The binder covers a patch of a Flavobacteriaceae O-methyltransferase where a helix lies beside a set of strands. Both offer hydrophobic side chains, with charged residues around the edges.

Target sequence: MNIELKKAFLALYDTFKKEDAQKTNRLDKWRNIEPESAEFLSLLVKTKQAKRILELGTSNGFSTIWLAEAVSHHHGEIISIDIERERTNKAFENLKQFNLQSYVELLTYDAGQYLADTSLDFDLILLDAERSYYTGYWKNLERLLDQTESSLLVVDNVISHEAEVEEFINGIDENKFKKVILPIGAGLLLVSKQ

Starting binder, a 79-residue minibinder: SDEELKKAFIDAVLNYGGNPSKDKKEAIEELTRKIKVLKEVLEDMGEDLDEDEKKILKRMIKFLEKKLEEVEEEEDDDD

Modelled complex:
Amino acid sequence: MNIELKKAFLALYDTFKKEDAQKTNRLDKWRNIEPESAEFLSLLVKTKQAKRILELGTSNGFSTIWLAEAVSHHHGEIISIDIERERTNKAFENLKQFNLQSYVELLTYDAGQYLADTSLDFDLILLDAERSYYTGYWKNLERLLDQTESSLLVVDNVISHEAEVEEFINGIDENKFKKVILPIGAGLLLVSKQ
Amino acid sequence: SDEELKKAFIDAVLNYGGNPSKDKKEAIEELTRKIKVLKEVLEDMGEDLDEDEKKILKRMIKFLEKKLEEVEEEEDDDD
Repeated sequence: MNIELKKAFLALYDTFKKEDAQKTNRLDKWRNIEPESAEFLSLLVKTKQAKRILELGTSNGFSTIWLAEAVSHHHGEIISIDIERERTNKAFENLKQFNLQSYVELLTYDAGQYLADTSLDFDLILLDAERSYYTGYWKNLERLLDQTESSLLVVDNVISHEAEVEEFINGIDENKFKKVILPIGAGLLLVSKQ
Repeated sequence: SDEELKKAFIDAVLNYGGNPSKDKKEAIEELTRKIKVLKEVLEDMGEDLDEDEKKILKRMIKFLEKKLEEVEEEEDDDD
């Protein structure tokens, strides 16, 4: 990513942090991924040359613009899902601002239902949705990770919100999957088939 | 090859925070291999990476180098 584009992404992050500071209800906040975590995701996407990415939890598209810029280097694609139309609409506006909308399919849809229904293969799955649902997603995430040799699951906020994700993480069978927590941003869990 | 380097990189990342082998010699070999892979990614793919992505790799390398020093010094820490 060139330096001028990155400055624009970081300025957008700062704007969203200021908007969040004006809100008292957690559910009204964007709660974007930390820029350091977004940079690491970009590194993963580029080194894997990920062709298809699933993002669970679009919010206002902050992580989505980082992923889209990363896949633009090798013509990958992203499916990004949020339950709220207002959020997917905002994400589209932000993607269009940077001419990245062509890399992304935005769906206003239930993430659990999408995981159950999809027959696609994903090289990388970013889980950044409502953490209370993660344990329920595992059956279908497990299927998606098992059906390919190289699929990678990345889960945000696993250090900052450890208690909320502990059951999910402990439920991942270490005999079948490698799992590692990286102290990057708010904590990133990586999961891959053994 | 590029495919082999990509697989080695993902493996090194997936084992980044893992406990090294309790056998000192094996732990040194494991950490050395991971450091080598991360350095190769930085060298071979550096044109595709921006400065902040390179900083992340360099920080991961530095962390593993510190762990390697700690493992090499374990018996010498009794000095």

Every structure and outcome here is a computed prediction, not a lab measurement. Each trial mutates the running best binder and is compared with it.

## Trial 1: V13L

Problem: V13, in the binder's first helix, only grazes target F40, V180, L182 and L190. Does V13L disrupt association with the target?

Solution: No, predicted association is strongly promoted, and this becomes the running best. Leucine packs against target L190, probably because its extra carbon reaches a hydrophobic surface that valine falls short of.

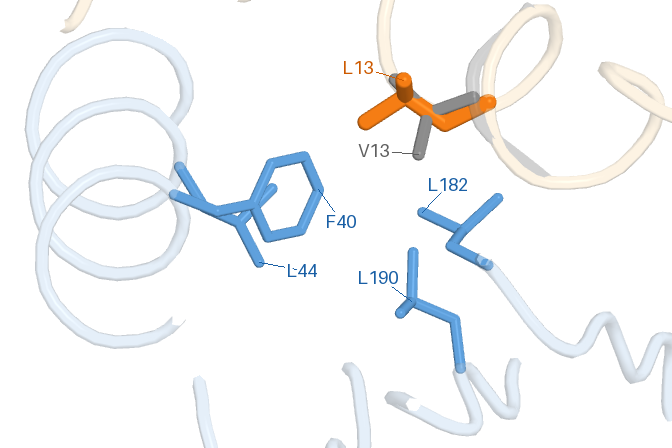
V13L beside target F40, L44, L182 and L190, with the old side chain gray, the new one orange and target residues blue. Dashes in these pictures mark polar contacts in a single prediction; the text goes by what most predictions agree on, which may be fewer bonds.

## Trial 2: D50E/R59N

Problem: Binder D50, in a loop, forms a salt bridge with target K6, and R59, in helix 3, forms one with target E36. What does D50E/R59N do to the strength of the complex?

Solution: It weakens the modelled complex greatly and is dropped. E50 turns to target M1 and K46, while N59 finds no steady partner. Binder D48 also loses its backbone hydrogen bond to target K46. The longer acid may unsettle the loop, though either mutation could be responsible.

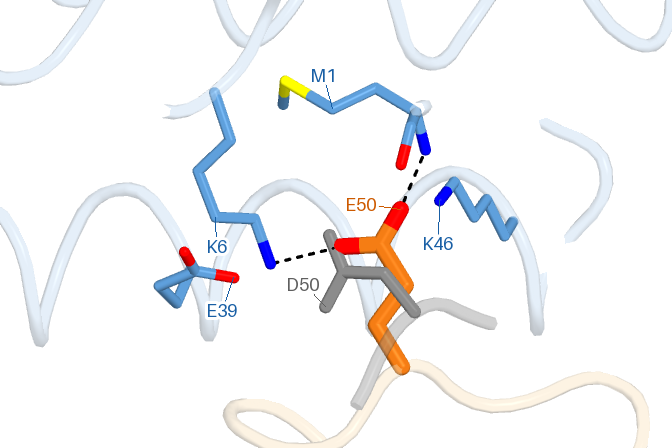
D50E with target M1, K6, E39 and K46.

## Trial 3: G17A/K34N

Problem: Neither binder G17, in a loop, nor K34, in helix 2, touches the target steadily. With G17A/K34N, does the binder become less sticky?

Solution: No, it is predicted to become stickier, and both mutations join the running best. A17 just brushes target V180, and N34 makes no lasting contact. Alanine may stiffen the loop, but the contacts explain little and neither mutation can claim the credit.

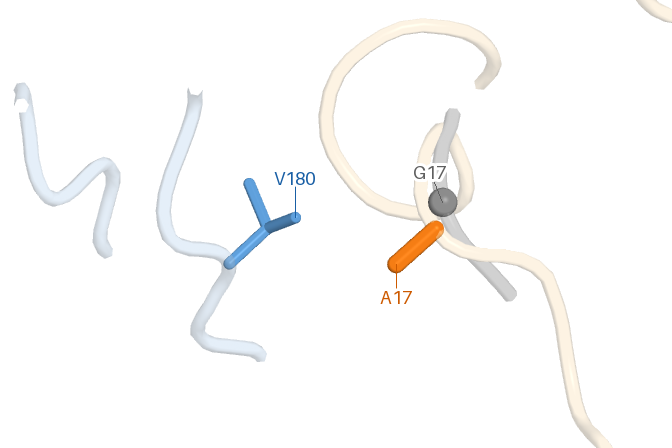
G17A near target V180.

## Trial 4: L14F/E53I

Problem: Binder L14, in helix 1, rests on target K178, L190 and S192. E53, in helix 3, hydrogen-bonds to target S42 and the L43 backbone and pairs with K46. Which direction does binding move with L14F/E53I?

Solution: Sharply downward in the prediction, so both are discarded. F14 touches more of the target's strands, but I53 merely leans on target E39. Losing glutamate's polar network plausibly outweighs the added packing, or the ring may fit poorly.

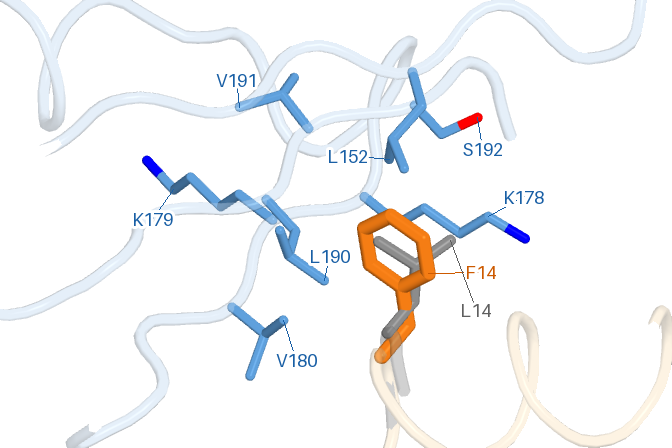
L14F with target L152, K178, V180, L190 and S192.

## Trial 5: L13R/L57V

Problem: Binder L13 now packs against target F40 and L190, and L57, in helix 3, against target L43. True or false: L13R/L57V would outperform the running best.

Solution: False, it is predicted to underperform badly and is set aside. The binder cannot be placed with confidence, so its contacts are unknown. Burying arginine's charge among hydrophobic residues is a likely cost, and the shorter valine may add to it.

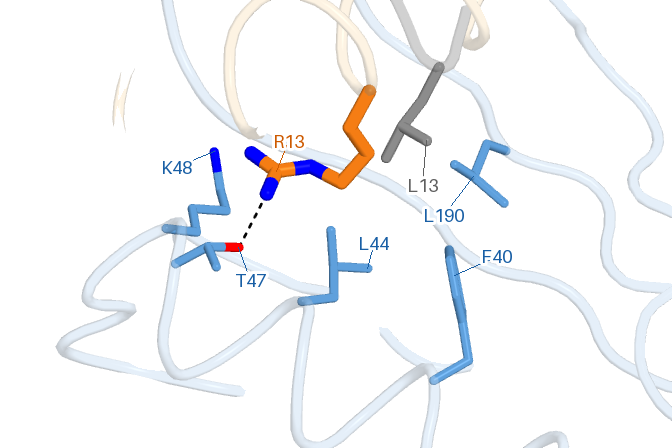
L13R with target F40, L44, T47, K48 and L190.

## Trial 6: L14V/L57K

Problem: Binder L14 spans target K178, L190 and S192, while L57 sits on target L43. Does L14V/L57K disrupt association?

Solution: Yes, predicted association is severely disrupted, and the pair is rejected. V14 keeps only target L190, and binder L13 slips off that residue. K57 still lies against target L43 but brings a charge to a greasy spot. Shorter reach and misplaced charge could both contribute.

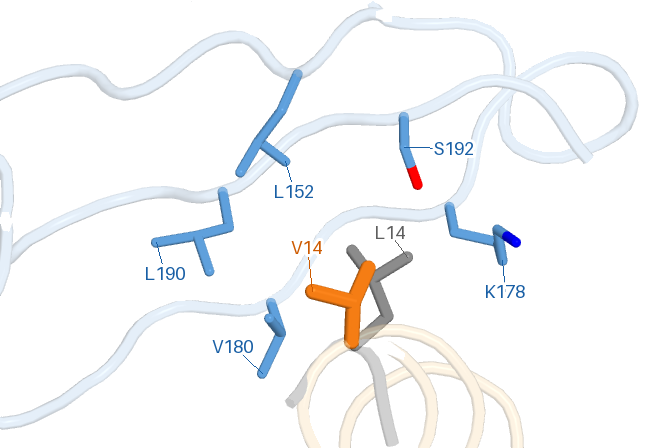
L14V with target L152, K178, V180, L190 and S192.

## Trial 7: D52S/R59H

Problem: Binder D52, in helix 3, pairs with target K6 but sits near the like-charged E39. Binder R59 pairs with target E36. What does D52S/R59H do to the strength of the complex?

Solution: Nothing notable is predicted, so the running best stays. S52 hydrogen-bonds to target K6, and H59 has no steady contact. Serine may offset its lost charge by easing repulsion from E39. Neither salt bridge looks essential, which casts more suspicion on D50E in trial 2.

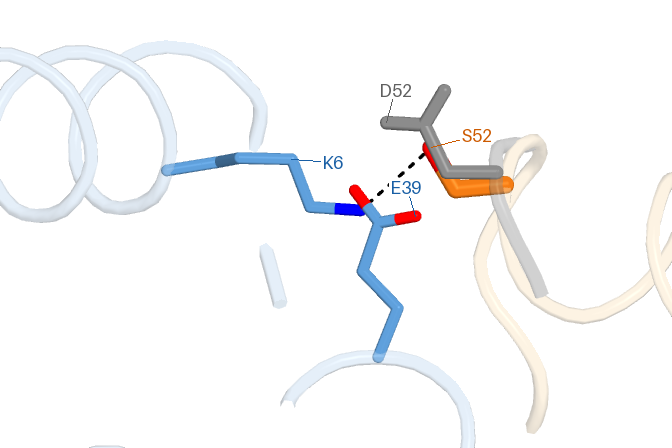
D52S with target K6 and E39.

## Trial 8: L13V/R59E

Problem: Binder L13 contacts target F40 and L190, and R59 bridges to target E36. With L13V/R59E, does the binder become less sticky?

Solution: Yes, it is predicted to be less sticky and is not kept. V13 again only skims the hydrophobic patch, and E59 has no stable partner. Given trial 1, the shortened side chain is the likely cause, though an acid near target E36 may also hurt.

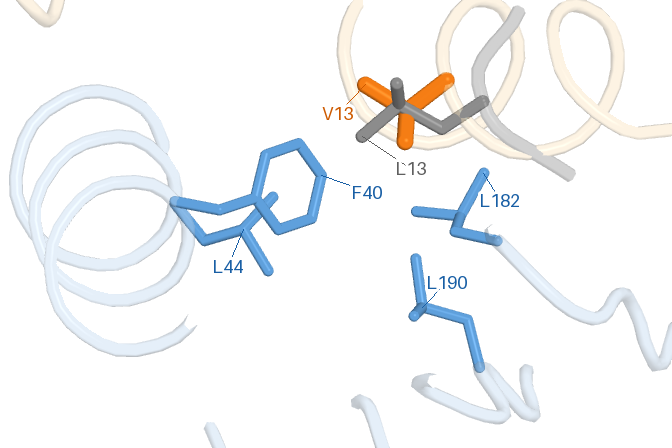
L13V with target F40, L44, L182 and L190.

## Trial 9: Y16A/D52A

Problem: Binder Y16, in the loop after helix 1, lies against target L182, and D52 pairs with target K6. Which direction does binding move with Y16A/D52A?

Solution: Predicted binding moves steeply downward, and the variant is dropped. A16 loses steady contact, A52 hardly reaches target E39, and binder L13 and L57 lose their packing too. The ring may help seat the binder, but alanine at 52 also lacks the hydrogen bond that serine kept.

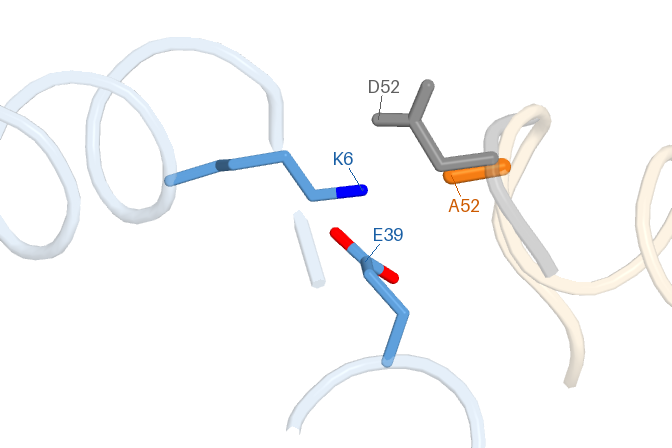
D52A with target K6 and E39.

## Trial 10: F9L/E53Q

Problem: Binder F9, in helix 1, rests on target T47, while E53 engages target S42, L43 and K46. True or false: F9L/E53Q would outperform the running best.

Solution: False, it is expected to fall far short, so neither mutation stays. L9 touches target T47 and K48. Q53 hydrogen-bonds to target E39, S42 and K46 but, being neutral, forms no salt bridge. The missing charge, the missing ring or both may be to blame.

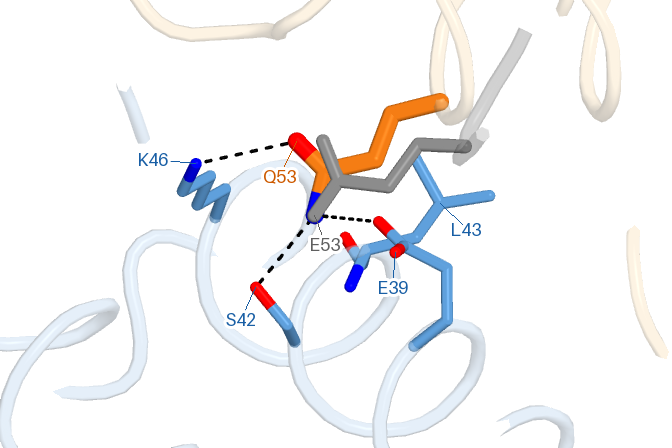
E53Q with target E39, S42, L43 and K46.

## Trial 11: D44S

Problem: Binder D44, in helix 2, has no steady contact with the target. Does D44S disrupt association?

Solution: No, predicted association is essentially unaffected, and the running best stands. Serine makes no contact either, so the target probably has little preference here.

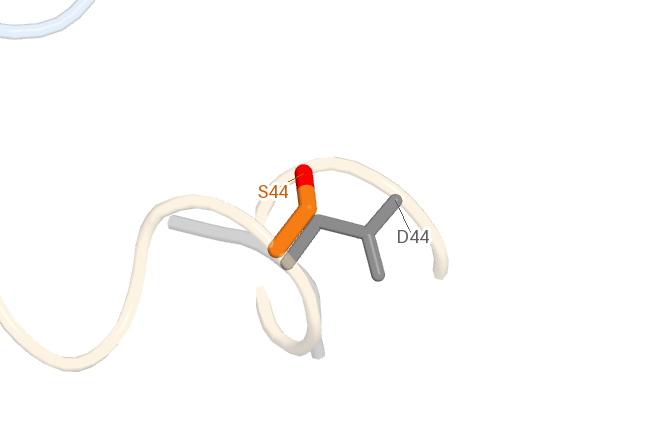
D44S, with no target residue close enough to draw.

## Trial 12: E53Q

Problem: Binder E53 hydrogen-bonds to target S42 and forms a salt bridge with K46. What does E53Q alone do to the strength of the complex?

Solution: It weakens the predicted complex and is discarded. Q53 keeps the bond to S42 but lets go of target K46, as do binder D48 and L49. Since glutamine has nearly the same shape, the charge probably matters. The larger drop in trial 10 suggests F9L carried its own cost.

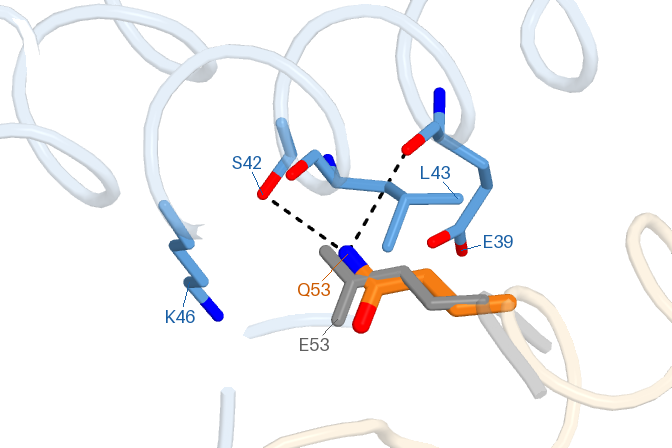
E53Q with target E39, S42, L43 and K46.

## Trial 13: N15L

Problem: Binder N15, in helix 1, hydrogen-bonds to target K178. With N15L, does the binder become less sticky?

Solution: Yes, it is much less sticky in the model, so asparagine stays. Leucine cannot form that bond and finds no steady contact. Binder L14 also leaves target L190, and R59 parts from target E36, suggesting that the bond helps position the whole binder.

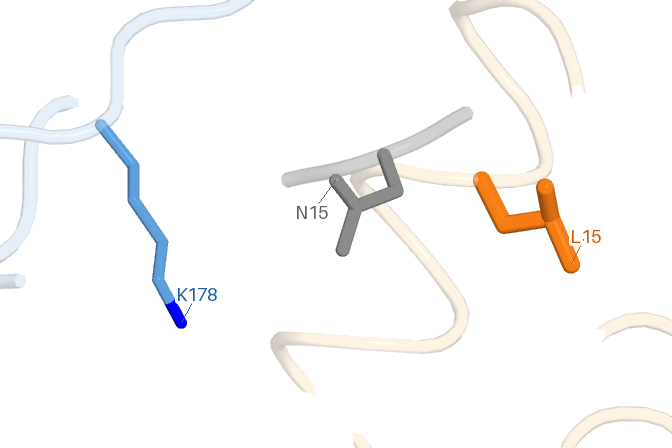
N15L near target K178.

## Trial 14: Y16F/I56L

Problem: Binder Y16 packs against target L182, and I56, in helix 3, against target E39, F40 and L43. Which direction does binding move with Y16F/I56L?

Solution: Nowhere; predicted binding stays about flat, and the running best is retained. F16 still covers L182, so tyrosine's hydroxyl seems dispensable. Binder L56 and L57 both lose target L43, while binder M60 gains target F40, perhaps in compensation.

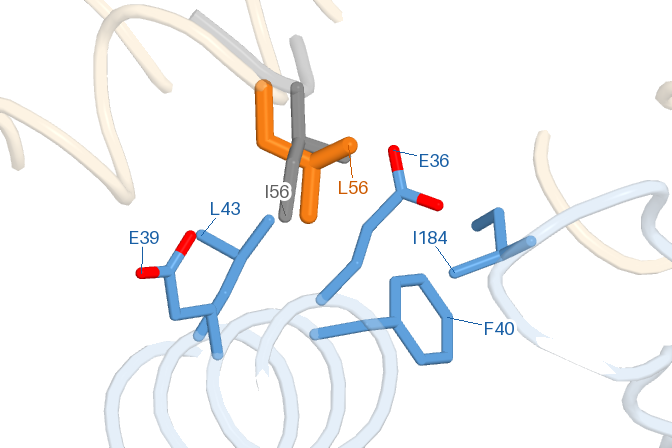
I56L with target E36, E39, F40, L43 and I184.

## Trial 15: D48E

Problem: Binder D48, in helix 2, hydrogen-bonds to target K46 through its backbone. True or false: D48E would outperform the running best.

Solution: False, the two are predicted to roughly tie, so D48 remains. E48 makes the same bond, presumably because a backbone contact depends little on side-chain length.

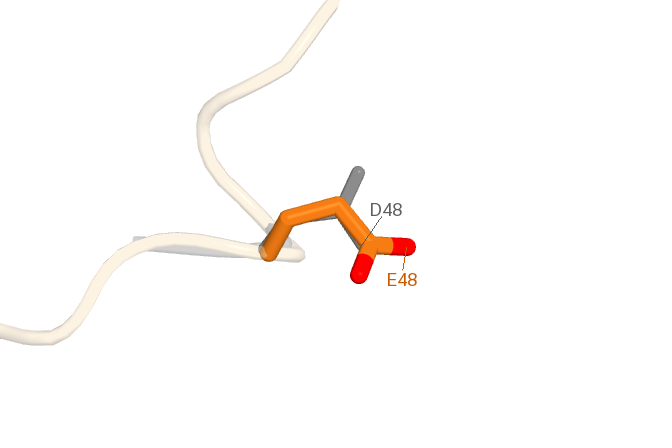
D48E, with no target residue close enough to draw.

## Trial 16: E26I

Problem: Binder E26, in helix 2, makes no lasting contact with the target. Does E26I disrupt association?

Solution: No, computed association is about the same, and the mutation is not adopted. Isoleucine also stays clear of the target, so its greasy side chain likely has nothing to gain there.

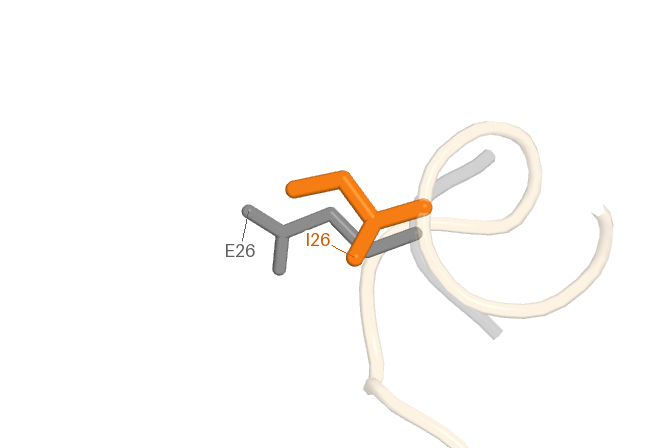
E26I, with no target residue close enough to draw.

## What the target wants

The best design overall is V13L/G17A/K34N, with a confidently modelled interface and far better predicted binding than the start.

Final binder: SDEELKKAFIDALLNYAGNPSKDKKEAIEELTRNIKVLKEVLEDMGEDLDEDEKKILKRMIKFLEKKLEEVEEEEDDDD

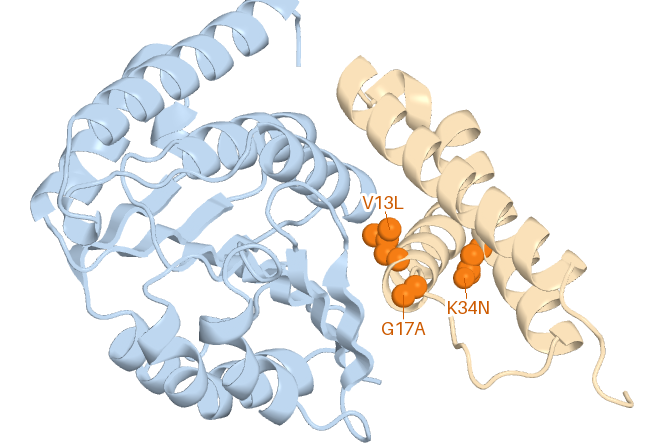
The whole final complex, with the target pale blue, the binder pale orange and side chains that differ from the start as orange spheres.

The predictions favor a well-fitted hydrophobic center. Leucine at binder position 13 reaches target F40 and L190, giving the clearest gain. Around it, they favor keeping binder L14 on the target's strands, F9 on target T47, an aromatic ring at 16 on target L182, isoleucine or leucine at 56, and L57 on target L43. These positions were changed only in pairs, so the evidence is weaker, as it is for the benefit of A17 and N34.

At the rim, the predictions favor binder E53 against target S42 and K46, and binder N15 against target K178, each supported by a single mutation. Binder D50 is probably best left facing target K6. Binder positions 26, 44 and 48 tolerate the changes tried, as do 52 and 59 when changed together to serine and histidine.

The modelled results argue against shortening or charging the central leucines, neutralizing E53, or replacing N15 with a hydrophobic residue.